# The interface between a minibinder and a Bdellovibrio acetyltransferase

The starting design was a 63-residue minibinder that laid its β-sheet against a putative peptide N-acetyltransferase from Bdellovibrio. All structures and outcomes were computed, and none was measured in a laboratory.

Target sequence: MHVEVLKGPQKPAMRALVEAIHAEQGLAASFYWPQDLLGAELATAEAIGVFEGEVLTGFVLYRETPDVWEISLVATHPQFRRRGLMEHLLRHMIAAKGQGRALWLEVHEENVSAQKLYEKLGFTEVRRRPRYYKDGATAILYSLS

Starting design: MSRVEKAYKVLEEIKKKYPDVYPIGLRDDPDRFVRLNLEAPGGKIFIVYVNKKGKPYVKEVER

Structure prediction before any mutation:
Amino acid sequence: MHVEVLKGPQKPAMRALVEAIHAEQGLAASFYWPQDLLGAELATAEAIGVFEGEVLTGFVLYRETPDVWEISLVATHPQFRRRGLMEHLLRHMIAAKGQGRALWLEVHEENVSAQKLYEKLGFTEVRRRPRYYKDGATAILYSLS
Amino acid sequence: MSRVEKAYKVLEEIKKKYPDVYPIGLRDDPDRFVRLNLEAPGGKIFIVYVNKKGKPYVKEVER
Repeated sequence: MHVEVLKGPQKPAMRALVEAIHAEQGLAASFYWPQDLLGAELATAEAIGVFEGEVLTGFVLYRETPDVWEISLVATHPQFRRRGLMEHLLRHMIAAKGQGRALWLEVHEENVSAQKLYEKLGFTEVRRRPRYYKDGATAILYSLS
Repeated sequence: MSRVEKAYKVLEEIKKKYPDVYPIGLRDDPDRFVRLNLEAPGGKIFIVYVNKKGKPYVKEVER
């Protein structure tokens, strides 16, 4: 399971993976990335991911600053779930951020499996933002120092 | 001066070299940073961050 930096040539693969998620579950509030929103995020975010053959199995979009790294998108291909892929990607990011930087993310309050994963990795809840998502749900903000 | 105002002051400094640069997105997050995304002709992207202490950081994106 090799983590790669994803750049411009890998954008079609990232779009395809997001479309596979939408094809499975629709444009749900917990994962809402229509093409225009995704394109805007891909234009400015850093990306890492894992391929199996030619298939992108999962990726993370993030932004790094001197004191904060922020994850904006975590995506696992529907056919490659429950293989520890996202844990592997997140552990890679935790190692890469090093000391002195916080890693932040937001998660839908109903996404309990993701919350459990983040807590397992050492993230702690910092704040809740009510009515953050389109369905009126609360976002839980997690940070790891 | 607010962190958003500081981000727009950095835009004015960037305009000295890139006069046609314009904002394409703003996010004001009180827990993390203000982020102002900028685009210049030719597809050049700048991202202006202002952290919780009000310190600016500019990233030039080459994608």

At one end of the interface, binder R27 and R32 formed salt bridges with target E70 and E106, while binder D29 and D31 met a basic patch comprising target R127 and R129. In the middle, binder F33, Y49, N51 and Y57 gathered around the target's T65–D67 loop. Further along, binder I47 rested on target T44, and binder K59 paired with target E46.

Each trial edited the best binder so far, called the baseline. Both chains had an arginine at position 63.

## The charged patches and their surroundings

Trial 1 introduced D31→E + Y57→W + K59→R. D31 had bridged target R127 and R129, Y57 had covered target T65 and P66, and K59 had paired with target E46. This sequence was predicted to bind more loosely than the baseline, and it could not be placed reliably on the target. Each edit kept its chemical class but added bulk, suggesting that size mattered at one or more sites.

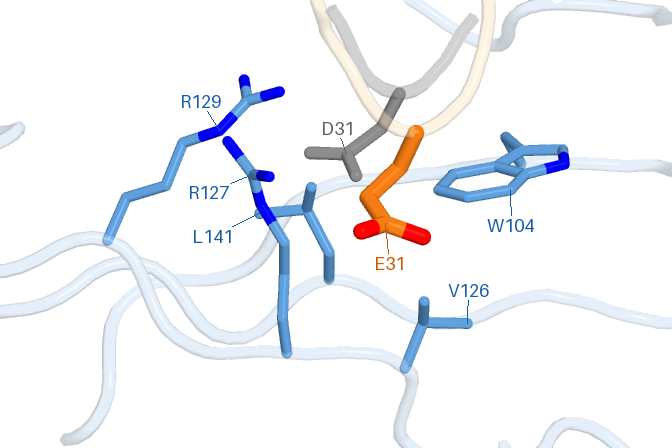
D31→E near target W104, R127 and R129, with the old side chain gray, the new one orange and target residues blue. Only one of the repeated predictions is pictured each time, with dashes for its possible hydrogen bonds; the text follows the consensus of the predictions, so the two can differ.

Trial 2 made N51→Y + K59→S, replacing a hydrogen-bond partner of target D67 and the lysine paired with target E46. With these edits in place, predicted binding fell sharply. No dependable arrangement emerged, although disruption of either polar link was a plausible cause.

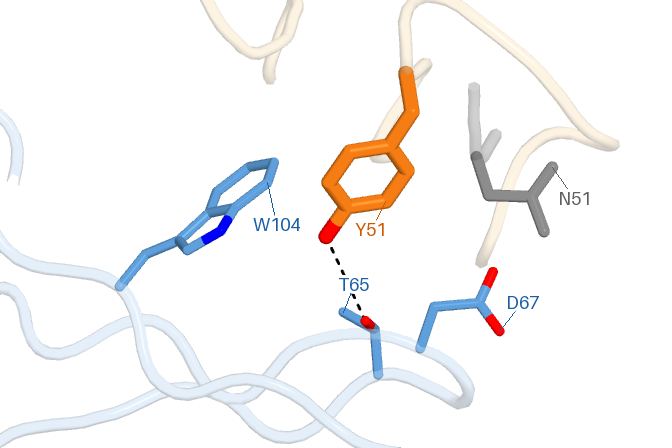
N51→Y beside target T65, D67 and W104.

Trial 3 combined D31→N + R32→W + I45→V. D31 and R32 had both leaned on target W104 while making their salt bridges, and I45 had grazed target A43 and T44. This binder underperformed the baseline in the prediction, and its position was uncertain. Neutralizing D31 or inserting a bulky indole beside it may have contributed.

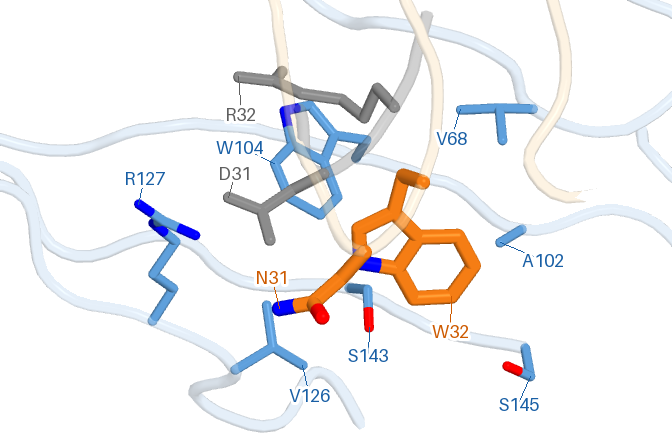
R32→W and D31→N with target V68, W104 and R127.

Trial 4 tested R27→Q + N37→Q. R27 had bridged target E70 and E106, whereas N37 had only brushed target T44. Set against the baseline, the variant was computed to bind more weakly, with no well-defined complex. Glutamine cannot offset the charge of two carboxylates, which made position 27 the likelier source of the loss.

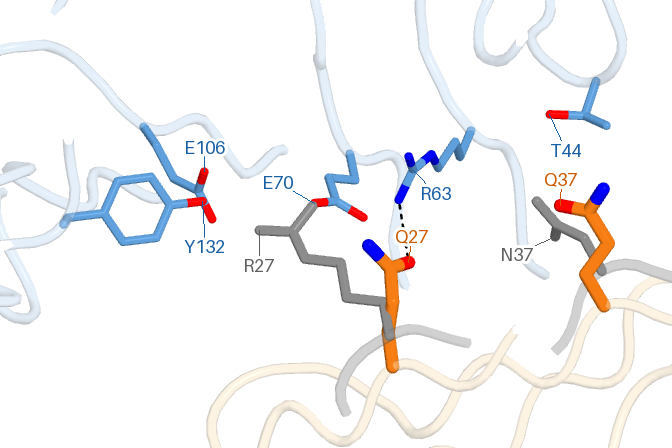
R27→Q and N37→Q with target T44, E70 and E106.

Trial 5 introduced D29→Q + P30→Q + I47→Y. D29 had paired with target R129 while lying near the like charges of target E70 and E106. P30 had skimmed the same arginine, and I47 had rested on target T44. Predicted binding strength seemed far lower than the baseline's, and the new contacts were unresolved. A lost salt bridge, a more flexible turn and crowding by tyrosine were all possible explanations.

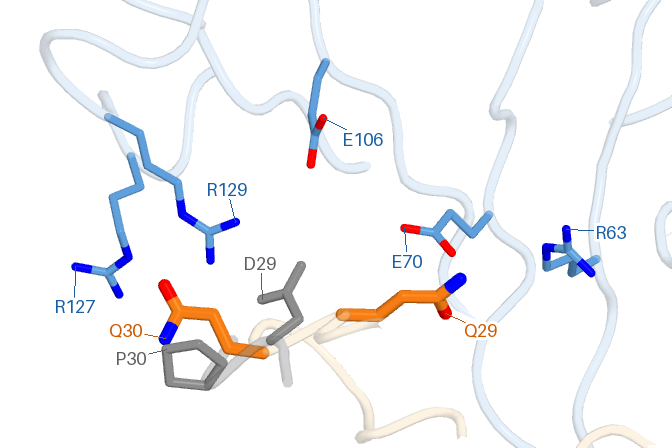
D29→Q and P30→Q, overlaid on the earlier pose, near target E70, E106 and R129.

Trial 6 made P30→I + R32→Q + R63→Y. P30 had lain at the edge of target R129, R32 had engaged target E70, W104 and E106, and binder R63 had lacked a regular partner. The modelled grip loosened. Without a trustworthy placement, the contacts could not explain why.

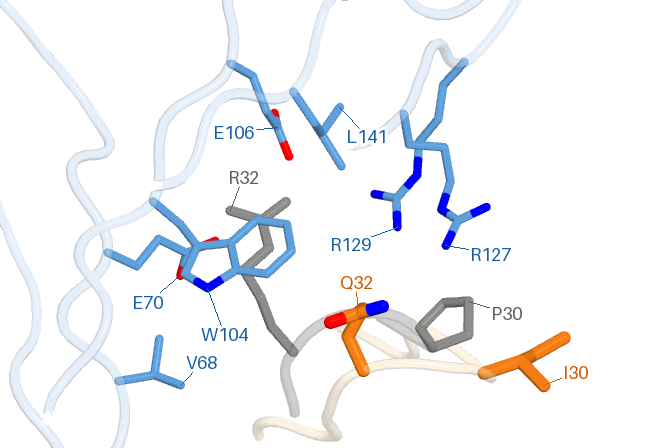
R32→Q and P30→I, overlaid on the earlier pose, near target E70, W104, E106 and R129.

## The target's T65–D67 loop and W104 surface

Trial 7 combined Y49→F + N51→E + K59→E, at positions that had contacted target T65, D67 and E46, respectively. The sequence was predicted to bind much more loosely and had no settled orientation. Repulsion was a reasonable inference, since both acidic target residues had their partners replaced by glutamate.

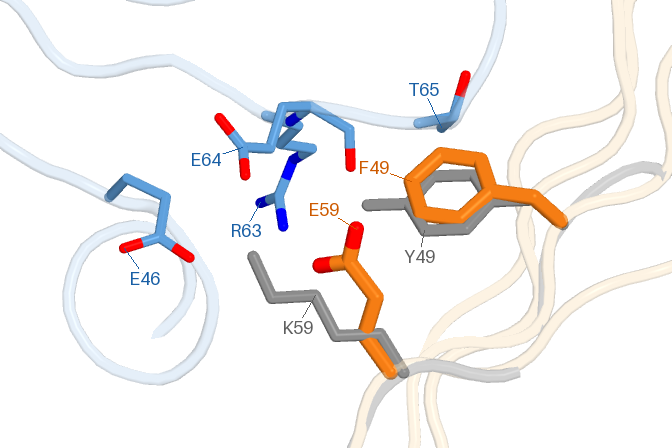
Y49→F and K59→E, overlaid on the earlier pose, beside target E46, E64 and T65.

Trial 8 tested Y57→M + R63→M. Y57 had lain against target T65 and P66, while binder R63 had made no lasting contact. With the methionines in place, computed binding fell, and the geometry was uncertain. A flexible chain may have covered the target's proline less well than a flat ring.

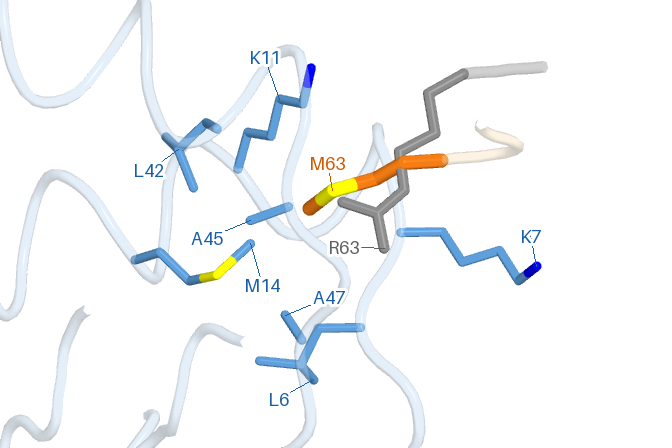
R63→M with target K7, K11, M14 and L42.

Trial 9 introduced D31→K + Y49→Q. D31 had bridged target R127 and R129, and Y49 had pressed on target T65. The binder fell far short of the baseline in predicted binding and yielded no reliable complex. Lysine would probably be repelled by the two arginines, although losing the aromatic ring could also have mattered.

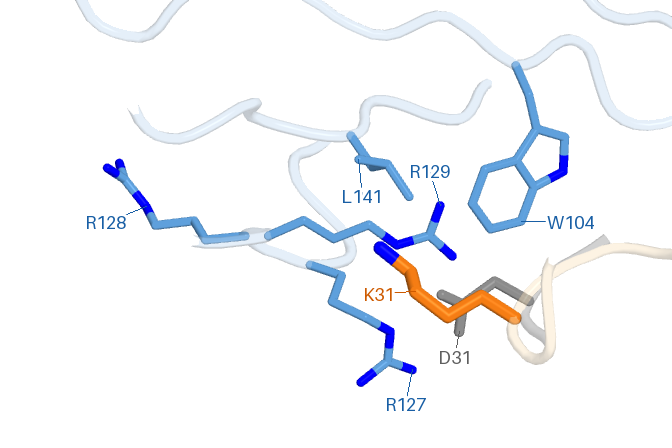
D31→K, overlaid on the earlier pose, near target W104, R127 and R129.

Trial 10 made D31→S + I47→V, shortening the residues that had met the basic patch and target T44. Compared with the baseline, the variant was expected to bind more weakly. Its contacts could not be assigned, but serine could not have preserved the aspartate's salt bridges, a likely cost.

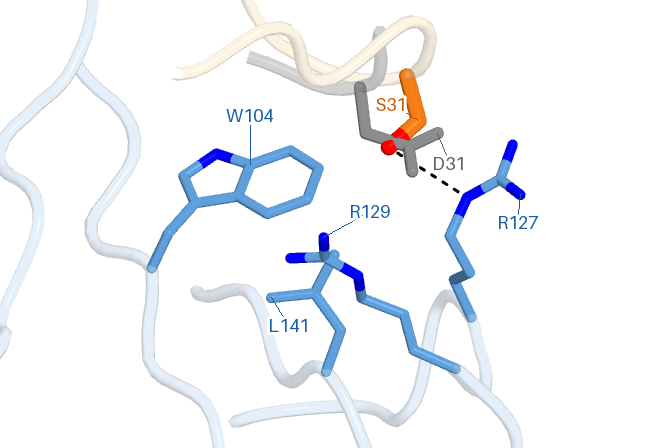
D31→S with target W104, R127, R129 and L141.

Trial 11 tested F33→I + Y57→K. F33 had spanned target T65, V68 and E70, and Y57 had covered target T65 and P66. Modelled binding strength seemed far below the baseline's, with no convincing placement. Removing both rings may have stripped away much of the packing around the target loop.

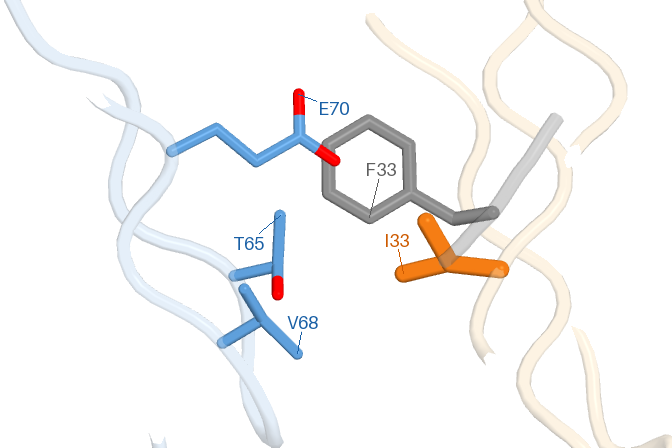
F33→I beside target T65, V68 and E70.

Trial 12 combined Y8→F + R32→I + I47→L. Y8, in the binder's helix, had made no consistent target contact, and I47 had rested on target T44. R32 had lain on target W104 and bridged target E70 and E106, close to the like charge of target R129. The predicted grip tightened greatly, and all three edits entered the baseline.

I32 packed against target E70 and W104, L47 stayed on target T44, and binder D31 gained contact with target L141. A compact hydrophobic residue may have suited the tryptophan surface and relieved repulsion, while binder R27 still paired with the acids. Charge removal alone was a doubtful explanation, since the tryptophan and glutamine variants at position 32 had fared worse, albeit alongside other edits.

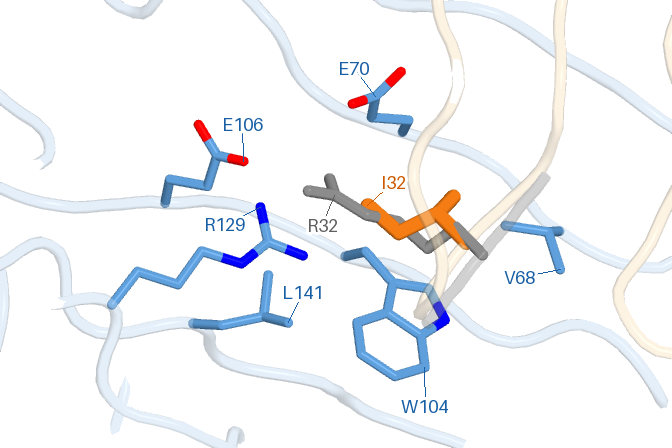
R32→I among target E70, W104, E106 and R129.

## The binder's sheet and its margins

Trial 13 made R35→K + Y57→V. Binder R35 had packed against target R63 despite their like charges, and Y57 had covered target T65 and P66. This sequence was predicted to bind far more loosely than the new baseline and could not be positioned with confidence. As with methionine and lysine at position 57, loss of the ring was a possible cause, though inseparable from the accompanying edit.

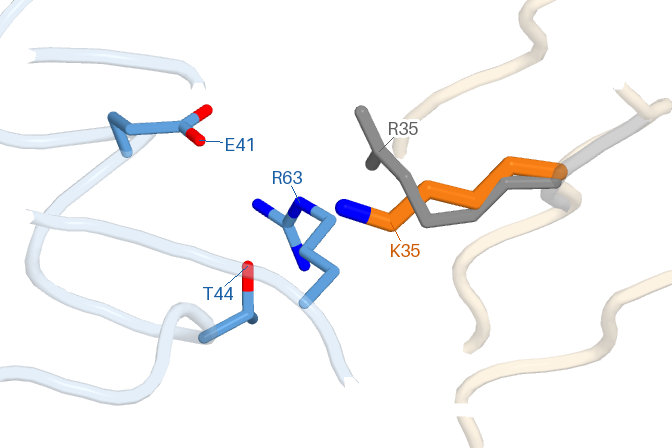
R35→K, overlaid on the earlier pose, near target E41, T44 and R63.

Trial 14 introduced F33→M + Y57→I + R63→W. The two rings had together covered target T65, P66, V68 and E70, while binder R63 had had no fixed partner. With these edits, computed binding fell steeply.

M33 retained only target E70, and I57 only target P66. W63 reached a patch including target K11 and M14 and hydrogen-bonded to the backbone of target L42 and A45. Among other shifts, binder R35 gained a salt bridge to target E70, D31 lost its bridge to target R129, and R27 lost a hydrogen bond to target Y132. The added contacts apparently did not compensate for those surrendered.

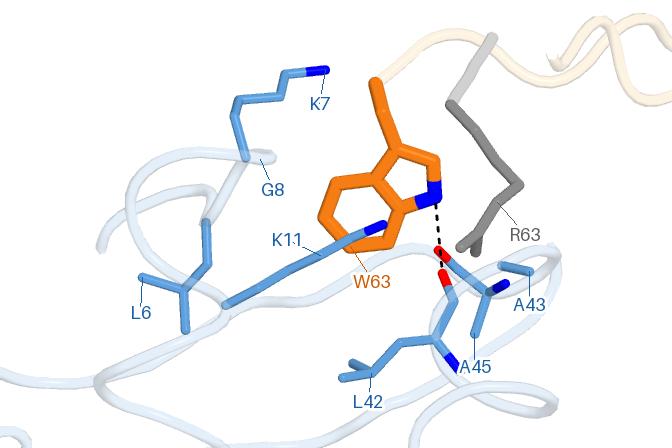
R63→W near target K7, K11, L42 and A45, with the old binder overlaid on the new pose.

Trial 15 tested L47→I + K55→E, restoring the original residue against target T44 and reversing a charge outside the contact surface. The binder roughly matched the baseline in the prediction and was not retained. I47 still touched target T44, and E55 found no partner. The two isomers thus seemed interchangeable, pointing to R32→I as the likeliest source of the gain in trial 12, although it had not been separated from Y8→F.

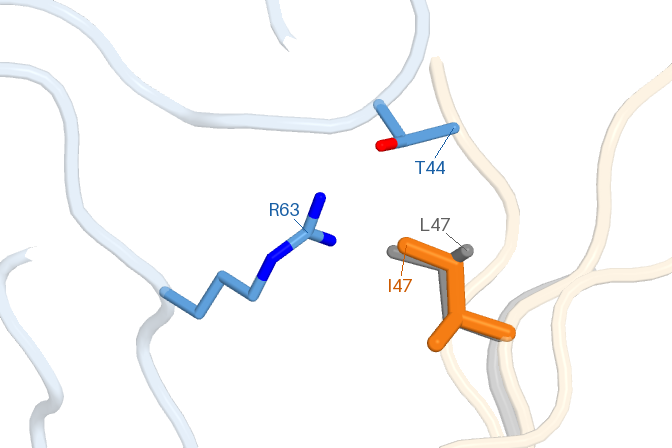
L47→I beside target T44 and R63.

Trial 16 made F33→Y + L38→V. F33 had packed against target T65, V68 and E70, whereas L38 had not engaged the target. Relative to the baseline, the variant was predicted to bind more tightly, and both edits were carried forward.

Y33 kept the ring's contacts and added a hydrogen bond to target E70, while V38 remained uninvolved. Binder R27 also gained packing on target E70, binder D29 no longer sat close to that acid, and binder R63 reached target A43. The hydroxyl was the probable benefit, since it offered the carboxylate a donor without sacrificing packing, but it was not tested alone.

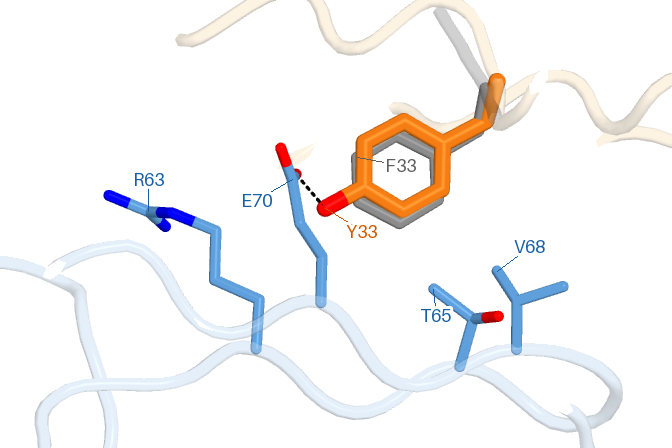
F33→Y with target T65, V68 and E70.

## The binder's helix and charged positions

Trial 17 combined L11→Y + E39→A + K55→E, at helix and strand positions that had lacked persistent target contacts. Predicted binding strength seemed level with the baseline, which was kept. Binder R27 lost its packing on target E70, but none of the new side chains engaged the target, consistent with the small effect.

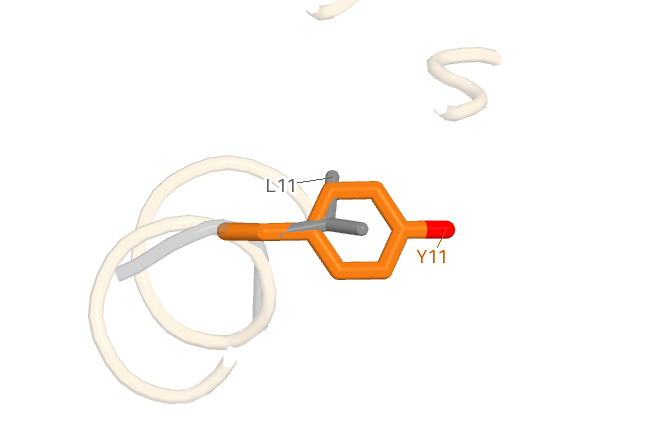
L11→Y, with no target residue near enough to be drawn.

Trial 18 introduced R27→V + D31→G + K59→H. R27 had bridged target E70 and E106, and K59 had paired with target E46. D31 had bridged target R127 and R129 while touching target W104 and L141. The modelled grip loosened drastically, leaving no credible placement. Removing salt bridges from both ends of the interface probably accounted for the decline.

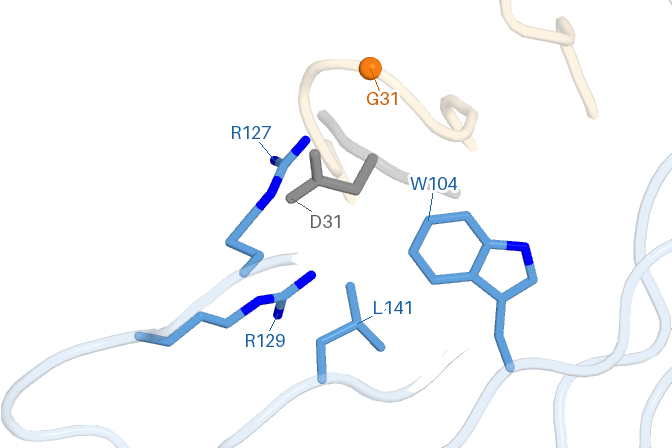
D31→G with target W104, R127, R129 and L141.

## The interface as a whole

The best design came from trial 16 and carried Y8→F + R32→I + F33→Y + L38→V + I47→L. It was predicted to bind far better than the starting design, through a confidently modelled interface.

Final design: MSRVEKAFKVLEEIKKKYPDVYPIGLRDDPDIYVRLNVEAPGGKIFLVYVNKKGKPYVKEVER

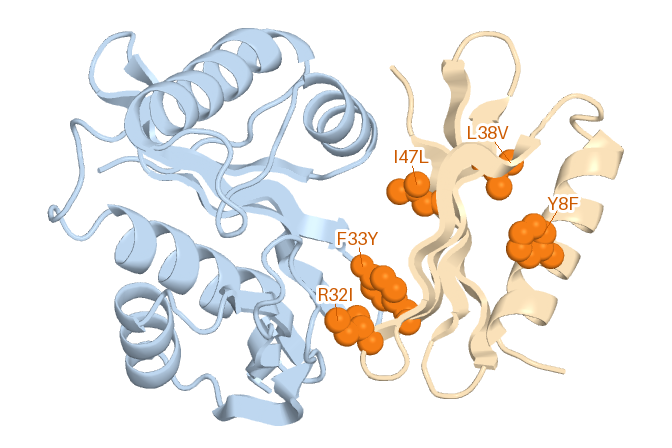
The final complex, with the target pale blue, the binder pale orange and side chains that differ from the start shown as orange spheres.

Because edits came in groups, the preferences of single positions remained inferences. The predictions favored complementary charges at both ends of the binder: R27 for target E70 and E106, D29 and D31 for the basic patch, and K59 for target E46. Between them, they favored a compact hydrophobic residue, I32, on target W104, and a hydrogen-bonding ring, Y33, beside target E70. The best design also kept Y49 and Y57 on the target loop, N51 at target D67 and R35 against target R63, while either leucine or isoleucine served at position 47 against target T44.

The predictions disfavored combinations that replaced D31 or K59, even conservatively, removed the charge of R27, set acids opposite target E46 and D67, or exchanged the rings around the target loop for non-aromatic side chains. Extra contact at the binder's C-terminus appeared to be no substitute for that central packing.